# Tuning a minibinder against a Vibrio DUF5992 protein

The target was a DUF5992 family protein from Vibrio, possibly a single domain of it: MRFIGFLLMLFAFSANSAGTYLVKGAIIKSIANTSSNQDIFTIWIEGGEGVCPNVIAFPRSATSSNEIHKRAYATALAAFTTGAQIWVHNYQGSDCNNAAYIRLIK

The starting design was a helical minibinder of 93 residues: DDDDDDEIDALFDLDLDDLDDENLAKILKGIAGIKSAKQAKRQLRKVSKAQAKALEKAMDDEKAYARVFKFFRRVSREMSRKYDELSAEEAKQ

The two are predicted to dock like this:
């Protein structure tokens, strides 16, 4: 009984919403390539609109491959060095610590 | 909606320098009580601000940084789940 109820609760959470833009039109102020030696990079931002106005973390697990995650870091670094605006998306849910997609726009 | 924020804001008035299981449990209980997607969105934004500030304070201490990030990773996951749940329910109406 309890195991079945717990399992149903987990399935309900998995069936939540599609991803959303976490922020649109922000500027990167700082970038860190890891969080305590984990395969997660973090950006500090300002400006823009969305649910994540100040900090966004990109864990490797949010992407389907190491290559996609590496391209996200490279995009963030390019946006940081050029001052370009960024848009960030996570493909599933609205968790600011589960970002996958980043686009820079000059 | 603004009146409901007073109860939730009190939960984030806790001293986050003491990032222990007791304070986490209080915050998670507060998240469970959120009633609207609008309220949840405001709280998501506050969590992002609090996390950014706490990580900046912890930058020079690897162990403190790890503790802060672990705490806020759990909080942001639960808050975003609540926001997603309420947003999906409100979209059906």
């Amino acid at each position: 009984m309890r195991f079945i109820g717990f399992l149903l609760m987990l399935f309900a959470f998995s069936a939540n919403s599609a991803g959303t833009y976490l922020v649109k039109g922000a500027i990167i102020k700082s970038i860190a390539n890891t969080s305590s030696n984990q395969d997660i990079f973090t950006i500090w931002i300002e400006g823009g609109e969305g649910v994540c106005p100040n900090v966004i973390a990109f864990p490797r697990s949010a992407t389907s491959s190491n290559e996609i995650h590496k391209r996200a870091y490279a995009t963030a670094l390019a946006a940081f060095t050029t001052g370009a605006q960024i848009w960030v998306h996570n493909y599933q849910g609205s968790d600011c610590n589960n970002a996958a997609y980043i686009r820079l726009i000059k | 909606d603004d009146d409901d924020d007073d109860e939730i804001d009190a939960l984030f008035d806790l001293d986050l320098d003491d990032l222990d299981d007791e304070n986490l449990a209080k915050i998670l209980k507060g998240i469970a009580g959120i009633k609207s997607a609008k309220q949840a969105k405001r709280q998501l934004r506050k969590v992002s601000k609090a996390q950014a500030k706490a990580l900046e304070k912890a930058m020079d201490d690897e162990k403190a940084y790890a503790r802060v990030f672990k705490f806020f990773r759990r909080v942001s996951r639960e808050m975003s789940r609540k926001y997603d749940e309420l947003s999906a329910e409100e979209a059906k109406q």

The site on the target combined strand residues (I40, T42, W44, V55, A57, P59), a short helical stretch (S35 to N37) and loops, chiefly G50 to N54 and G93 to N97. The binder's helix 3 ran from target V51 to W44, and its helix 4 from target S35 to S94. All structures and binding effects described here were predicted by computation, and none was measured in a laboratory.

Each mutant was made from, and compared with, the best design so far, called the template. Its mutations were carried forward only if it became the new template.

## The V51 patch and the S94–D95 loop

The first mutant, L44D, replaced a helix 3 leucine that rested against target V51. It was predicted to bind far more weakly, and no reliable bound arrangement emerged. Aspartate is short and charged, so it probably could neither cover the valine nor offset the cost of losing water beside it.

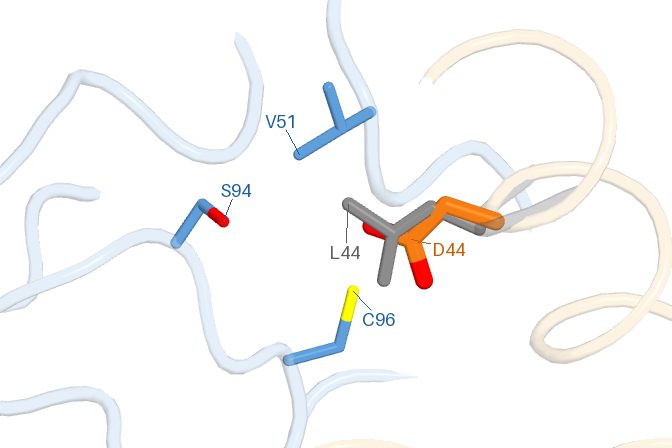
L44D near target V51, S94 and C96, with the old side chain in gray, the new one in orange and target residues in blue. The close-ups each come from a single predicted structure, whose polar contacts are dashed; the text counts only contacts that most of the models share.

S80K changed a helix 4 serine that lay against target S94 and D95. Predicted affinity was much lower, and the binder could not be placed with confidence. A lysine might seem a natural partner for an aspartate, but the helix probably passed too close to this loop to admit a long side chain.

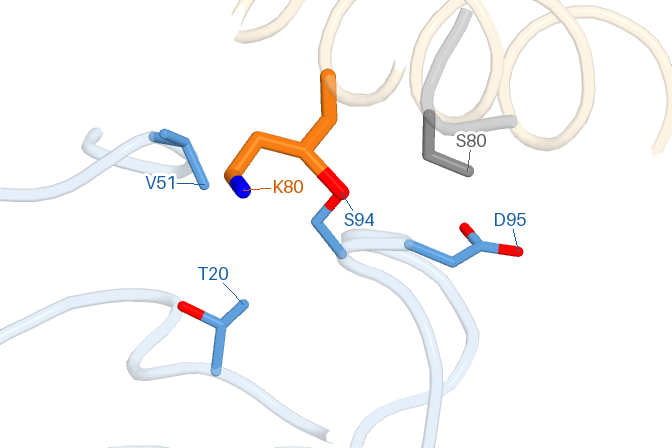
S80K with target T20, V51, S94 and D95.

## The binder's periphery and the I40–A57 surface

L16E altered a binder loop residue that had no stable contact with the target. The mutant was predicted to bind more tightly and became the template. E16 made no stable contact either, but the interface shifted. The backbone of binder A52 gained a hydrogen bond to target W44, binder Y65 moved from target S35 to T34, and binder F69 left S35. Any benefit was presumably indirect, perhaps because glutamate suited the loop better than leucine did.

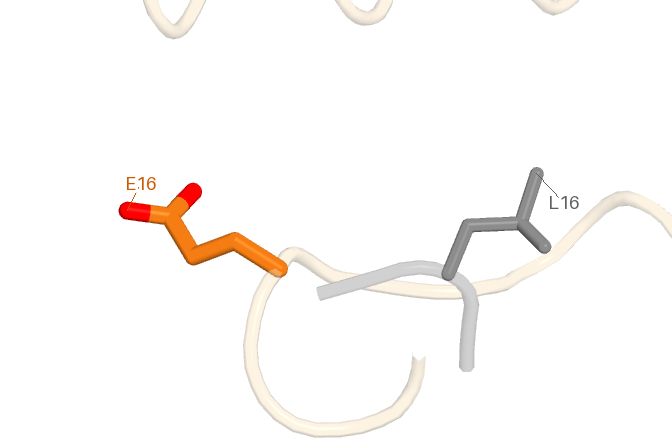
L16E in the superimposed designs, with no target residue near enough to be drawn.

F69Y added a hydroxyl to the helix 4 ring that sat on target I40 and A57. Predicted affinity was essentially unchanged, so the template kept its phenylalanine. The tyrosine held the same contacts and also reached target N97. The ring apparently did the useful work on this nonpolar surface, while the hydroxyl was merely accommodated.

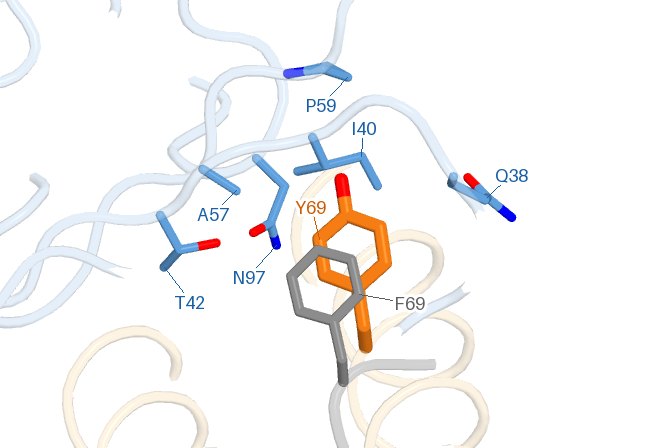
F69Y among target Q38, I40, T42, A57, P59 and N97.

E85R reversed the charge at a helix 4 position with no lasting target contact. The predicted effect was neutral. The arginine did not engage the target either, which probably explains why so large a chemical change mattered so little.

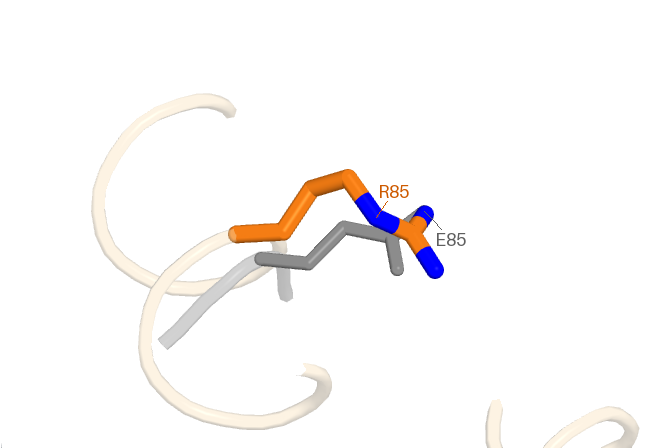
E85R, with no target residue close enough to appear.

## Helix 4 and the surface around W44

E62L/R73K/S76P changed three residues along helix 4. Binder E62 had grazed target S36, R73 had brushed target Q38, I40, P59, S61 and N97, and S76 had hydrogen-bonded to target D95 and N97. The mutant was far inferior by the score and gave no dependable model of the complex. Proline was a natural suspect, since it removes the serine hydroxyl and tends to disrupt a helix, but its effect could not be separated from the others.

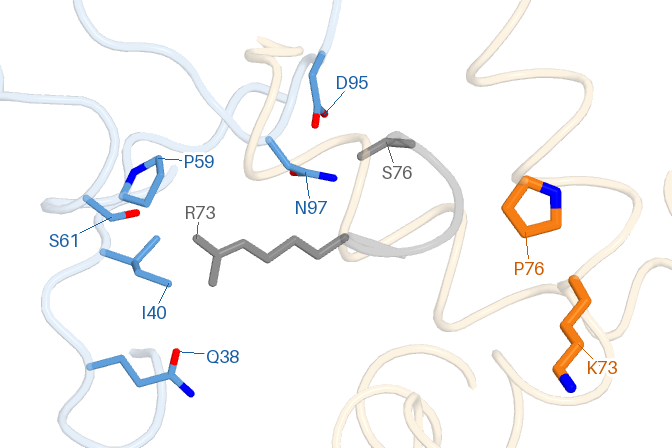
R73K and S76P, overlaid on the template's pose, with target Q38, I40, P59, S61, D95 and N97.

E56S shortened a helix 3 glutamate that leaned on target W44. This mutant was predicted to bind about as well as the template. The serine formed a hydrogen bond to W44, so one modest interaction seems to have replaced another, and the negative charge appeared dispensable.

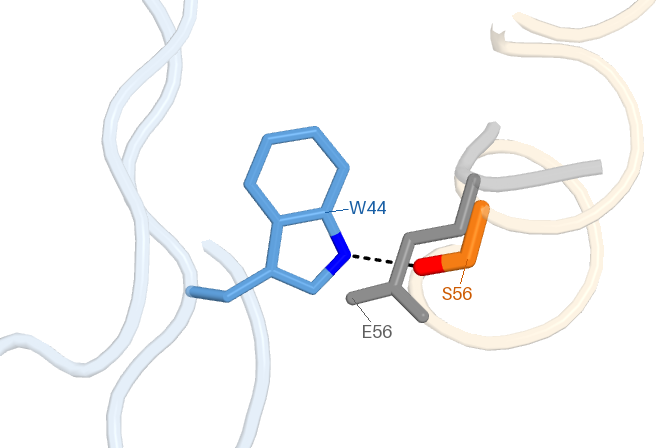
E56S beside target W44.

In E56Y/F69Q/S76N, the original binder residues had touched target W44, the I40–A57 surface and the D95–N97 pair, respectively. The predicted effect was negative. Y56 only skimmed W44, Q69 kept I40 and hydrogen-bonded to target T42 but lost A57, and N76 lay against N97 without the serine's hydrogen bonds. Binder Y65 gained contact with W44, and binder R73 with I40 and N97. These additions evidently did not compensate, though no single mutation could be blamed.

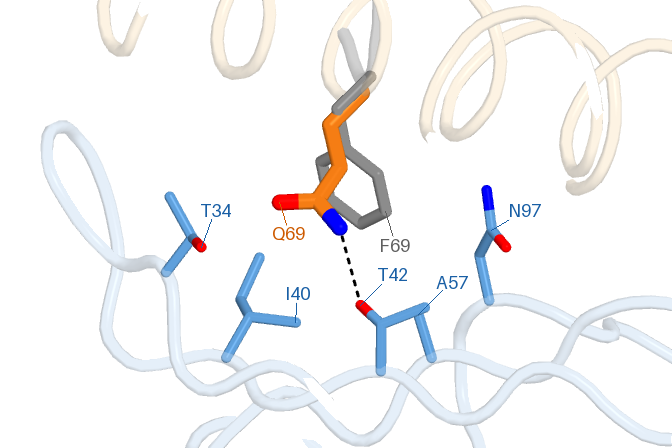
F69Q with target T34, I40, T42, A57 and N97.

E56D/E62Q/S80N made three polar substitutions, where the binder had met target W44, lightly touched S36 and rested on S94 and D95. Predicted affinity fell sharply. D56 hydrogen-bonded to W44, Q62 still grazed S36, and N80 added a hydrogen bond to the target's S94 backbone. However, binder S76 lost its bond to target D95, and the backbone of binder F72 lost one to target N97. Binder Y65 left target T34 and, along with F69, returned to S35. Helix 4 may have been nudged out of position, at a cost greater than the new bonds repaid.

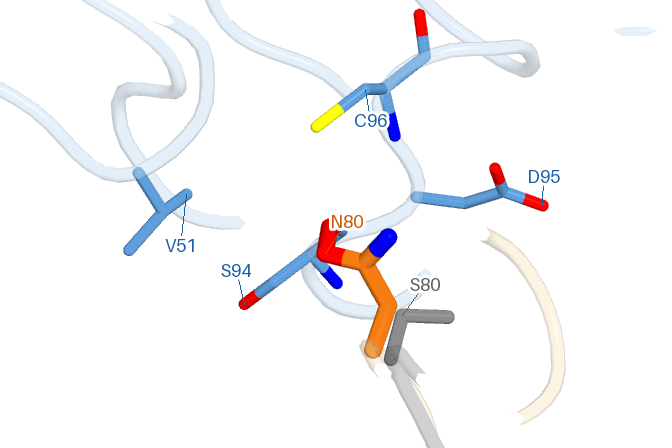
S80N with target V51, S94, D95 and C96.

Y65A removed a helix 4 ring that touched target T34. The mutant was predicted to bind much more weakly. Alanine made no stable contact, and the changes spread to helix 3. Binder S48 lost its hydrogen bond to the target's N54 backbone, while binder A52 and M59 lost their interactions with W44. New contacts from binder K49 to target P53 and from F69 to S35 did not rescue it. The tyrosine probably helped seat both helices, doing more than its direct contact suggested.

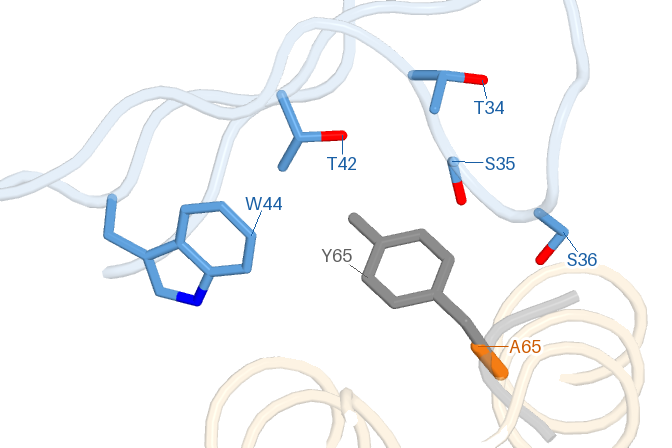
Y65A near target T34, S35, S36, T42 and W44.

## Helix 3 along the G50–V55 segment

L44M/E62A/R73L replaced the leucine on target V51, along with two charged residues that had only light contacts, E62 at target S36 and R73 around I40 and N97. By the score, it was roughly level with the template. M44 kept V51 and reached target S94, A62 lost touch with the target, and L73 settled against N97. Among other shifts, binder S48 gained contact with target C52 and binder F72 lost its backbone bond to N97. Flexible, nonpolar methionine seemed a workable substitute for leucine, although gains and losses among the mutations could have cancelled.

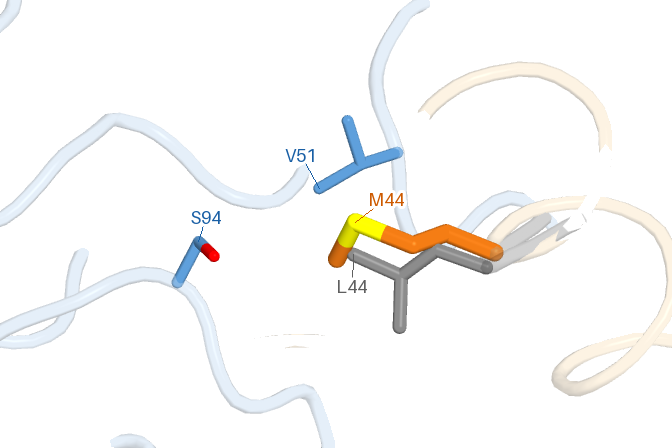
L44M in the superimposed designs, beside target V51 and S94.

L44W/Q51E/E62D again involved the binder residues facing target V51 and S36, together with Q51, which lay on target V55 and hydrogen-bonded to N97. The predicted effect was strongly negative, with no trustworthy placement of the binder. Tryptophan may have been too bulky for position 44, and glutamate lacks the donor group of a glutamine amide. Either was plausible, but neither was tested alone.

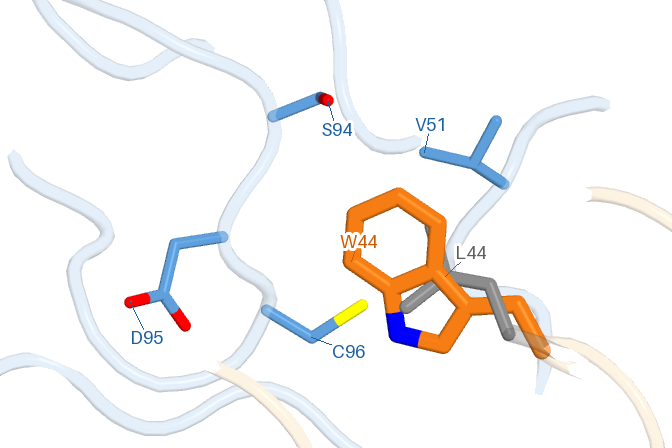
L44W with target V51, S94, D95 and C96.

R45Y exchanged an arginine that hydrogen-bonded to the target's G50 backbone and lay across V51 and P53. Predicted affinity was lower. Tyrosine preserved these interactions, and binder Y65 gained contact with target W44, so the contacts did not explain the decline. Arginine's charge or flexibility may have mattered.

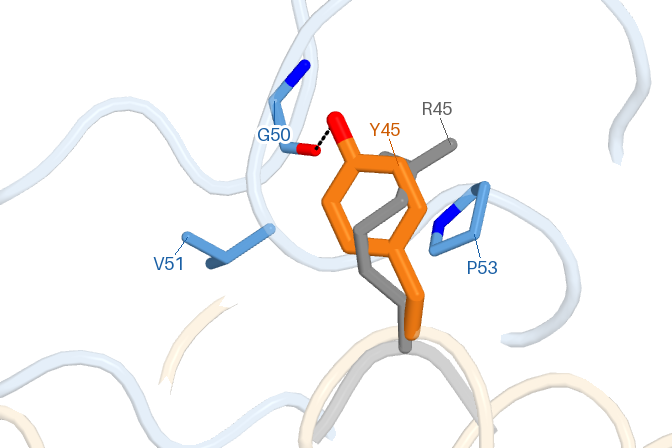
R45Y against target G50, V51 and P53.

K49I/L55E/S76E changed the binder lysine on target N54, the leucine on W44 and the serine bonded to D95 and N97. The mutant was predicted to bind far more weakly, and its position on the target was uncertain. E55 would have put a charge against the tryptophan, and E76 would have brought a longer, acidic side chain up to an aspartate. Both seem unfavorable, though the three mutations could not be disentangled.

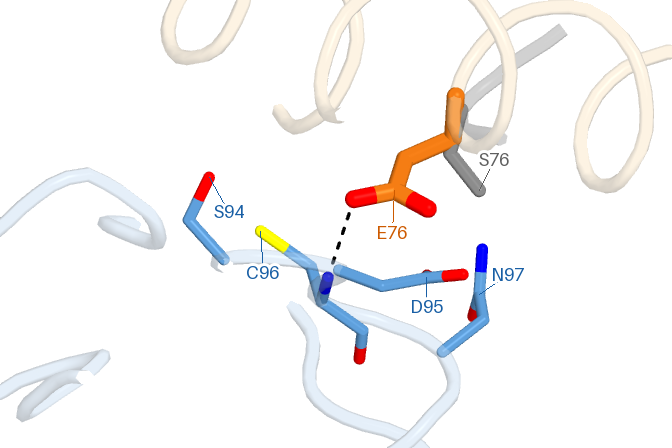
S76E with target S94, D95, C96 and N97.

## Around the S94–N97 loop and its neighbors

S80N was next made alone, at the serine resting on target S94 and D95. It was markedly inferior by the score. The asparagine again hydrogen-bonded to the S94 backbone, and again the bonds from binder S76 to target D95 and from binder F72 to N97 disappeared. Binder R45 also lost contact with target V51. This mutation was therefore enough to produce a drop like that of E56D/E62Q/S80N. Together with S80K, it suggested that position 80 had little room for anything larger than serine.

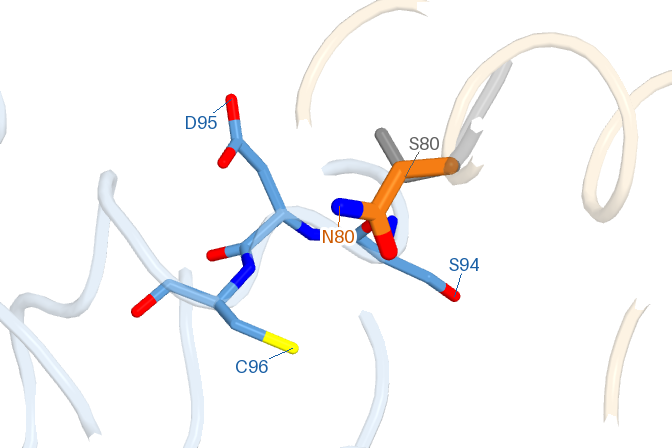
S80N beside target S94, D95 and C96.

Q51L/A66V/R73H altered the glutamine that bridged target V55 and N97, an alanine with no stable target contact, and the arginine that brushed the I40–N97 region. Predicted affinity was far lower, and no convincing complex was obtained. Leucine could not have kept the hydrogen bond to N97, and branched valine suits a helix less well than alanine does. The responsible mutation remained unidentified.

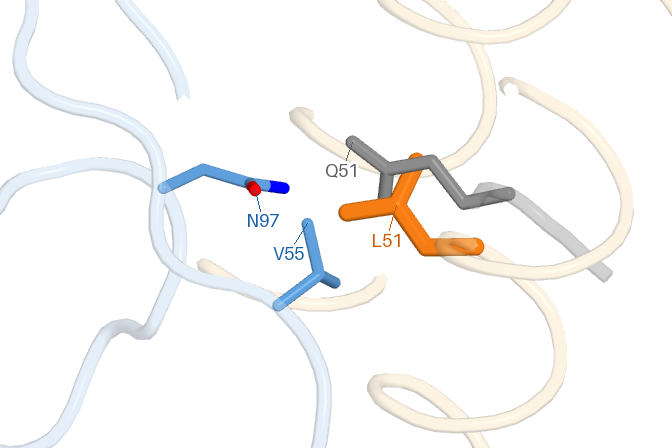
Q51L with target V55 and N97.

E7L/F69Y/M79A combined a change to the ring on target I40 and A57 with two at positions lacking stable target contacts, E7 in helix 1 and M79 in helix 4. It was superior by the score and became the template. Y69 again added contact with target N97, while L7 and A79 stayed out of the interface. Because F69Y alone had been neutral, the gain presumably involved one or both of the other mutations, possibly in concert with it. The contacts did not reveal how.

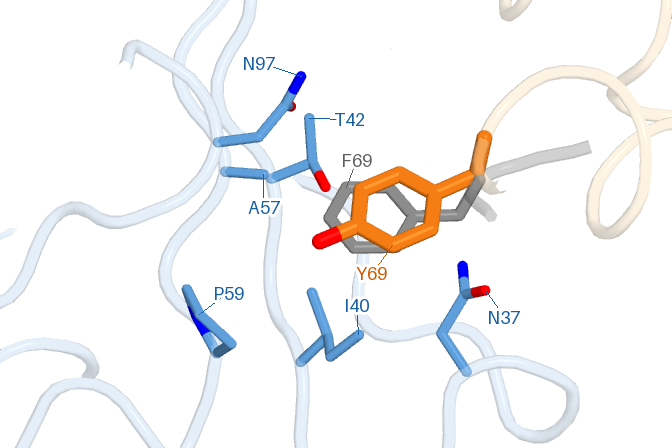
F69Y among target N37, I40, T42, A57, P59 and N97.

In the new template, binder E56 leaned on target W44, Y65 lay against N37 and W44, and S80 rested on S94 and D95. E56K/Y65V/S80E changed all three. The predicted effect was severely negative, and the binder found no well-defined position. Losing the ring at 65 and enlarging residue 80 both echoed earlier setbacks, although their shares here were unknown.

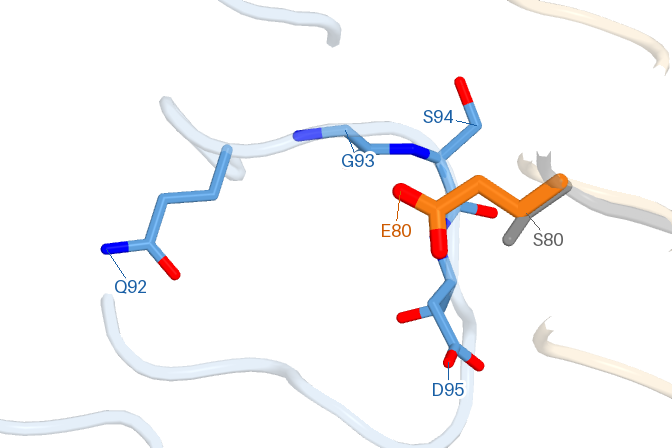
S80E, overlaid on the template's pose, with target Q92, G93, S94 and D95.

L44I swapped the leucine on target V51 for its isomer. This mutant was predicted to bind more weakly. Isoleucine still touched V51, so the contacts offered no explanation. It branches closer to the backbone than leucine or methionine, and may have fitted the space or the helix less comfortably.

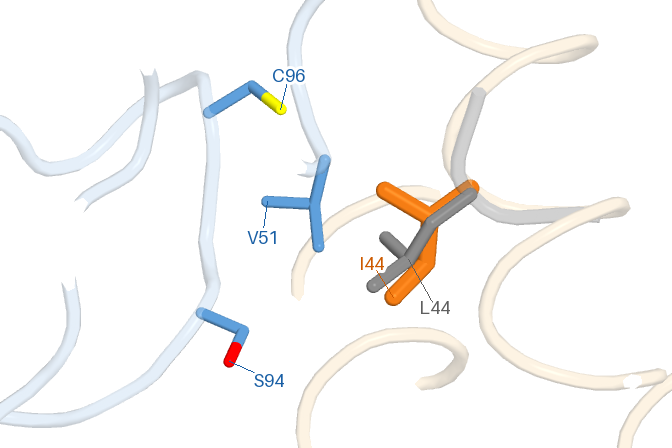
L44I with target V51, S94 and C96.

## The resulting complex

The best design carried E7L/L16E/F69Y/M79A. It was predicted to bind more tightly than the starting design, and its interface was modelled with confidence. Of its mutated residues, only Y69 contacted the target.

Its sequence was: DDDDDDLIDALFDLDEDDLDDENLAKILKGIAGIKSAKQAKRQLRKVSKAQAKALEKAMDDEKAYARVYKFFRRVSREASRKYDELSAEEAKQ

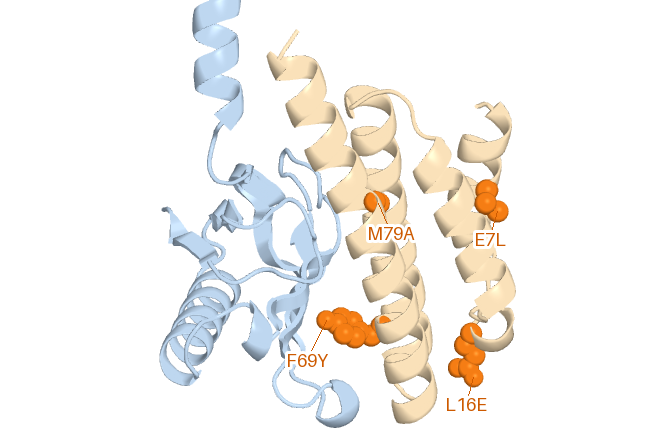
The whole final complex, with the target in pale blue, the binder in pale orange and side chains that differ from the start as orange spheres.

## What this target wants from a binder

On helix 3, the predictions favored leucine at binder position 44 against target V51. Methionine was tolerated in combination, whereas isoleucine and especially aspartate were disfavored. Arginine was preferred to tyrosine at 45. Binder S48, Q51 and A52 supplied hydrogen bonds to target N54, V55, N97 and W44, and L55 and M59 gave W44 nonpolar cover. These residues were never varied alone, so the case for keeping them rests mainly on their modelled contacts. Position 56 accepted glutamate or serine.

On helix 4, the predictions favored tyrosine at 65 and an aromatic ring at 69, over target I40 and A57. They also favored a close approach to the target's S94–N97 loop, with small serines at binder positions 76 and 80, and with Y83 and D84 meeting target S94. The evidence was strongest at 80, since 76 was changed only in combinations.

The changes to avoid, by these predictions, were acidic residues on nonpolar patches, loss of the ring at 65, and larger side chains at 80, even one that gained a hydrogen bond. Both predicted improvements included mutations outside the interface, so the rest of the binder also deserves attention once these contacts are in place.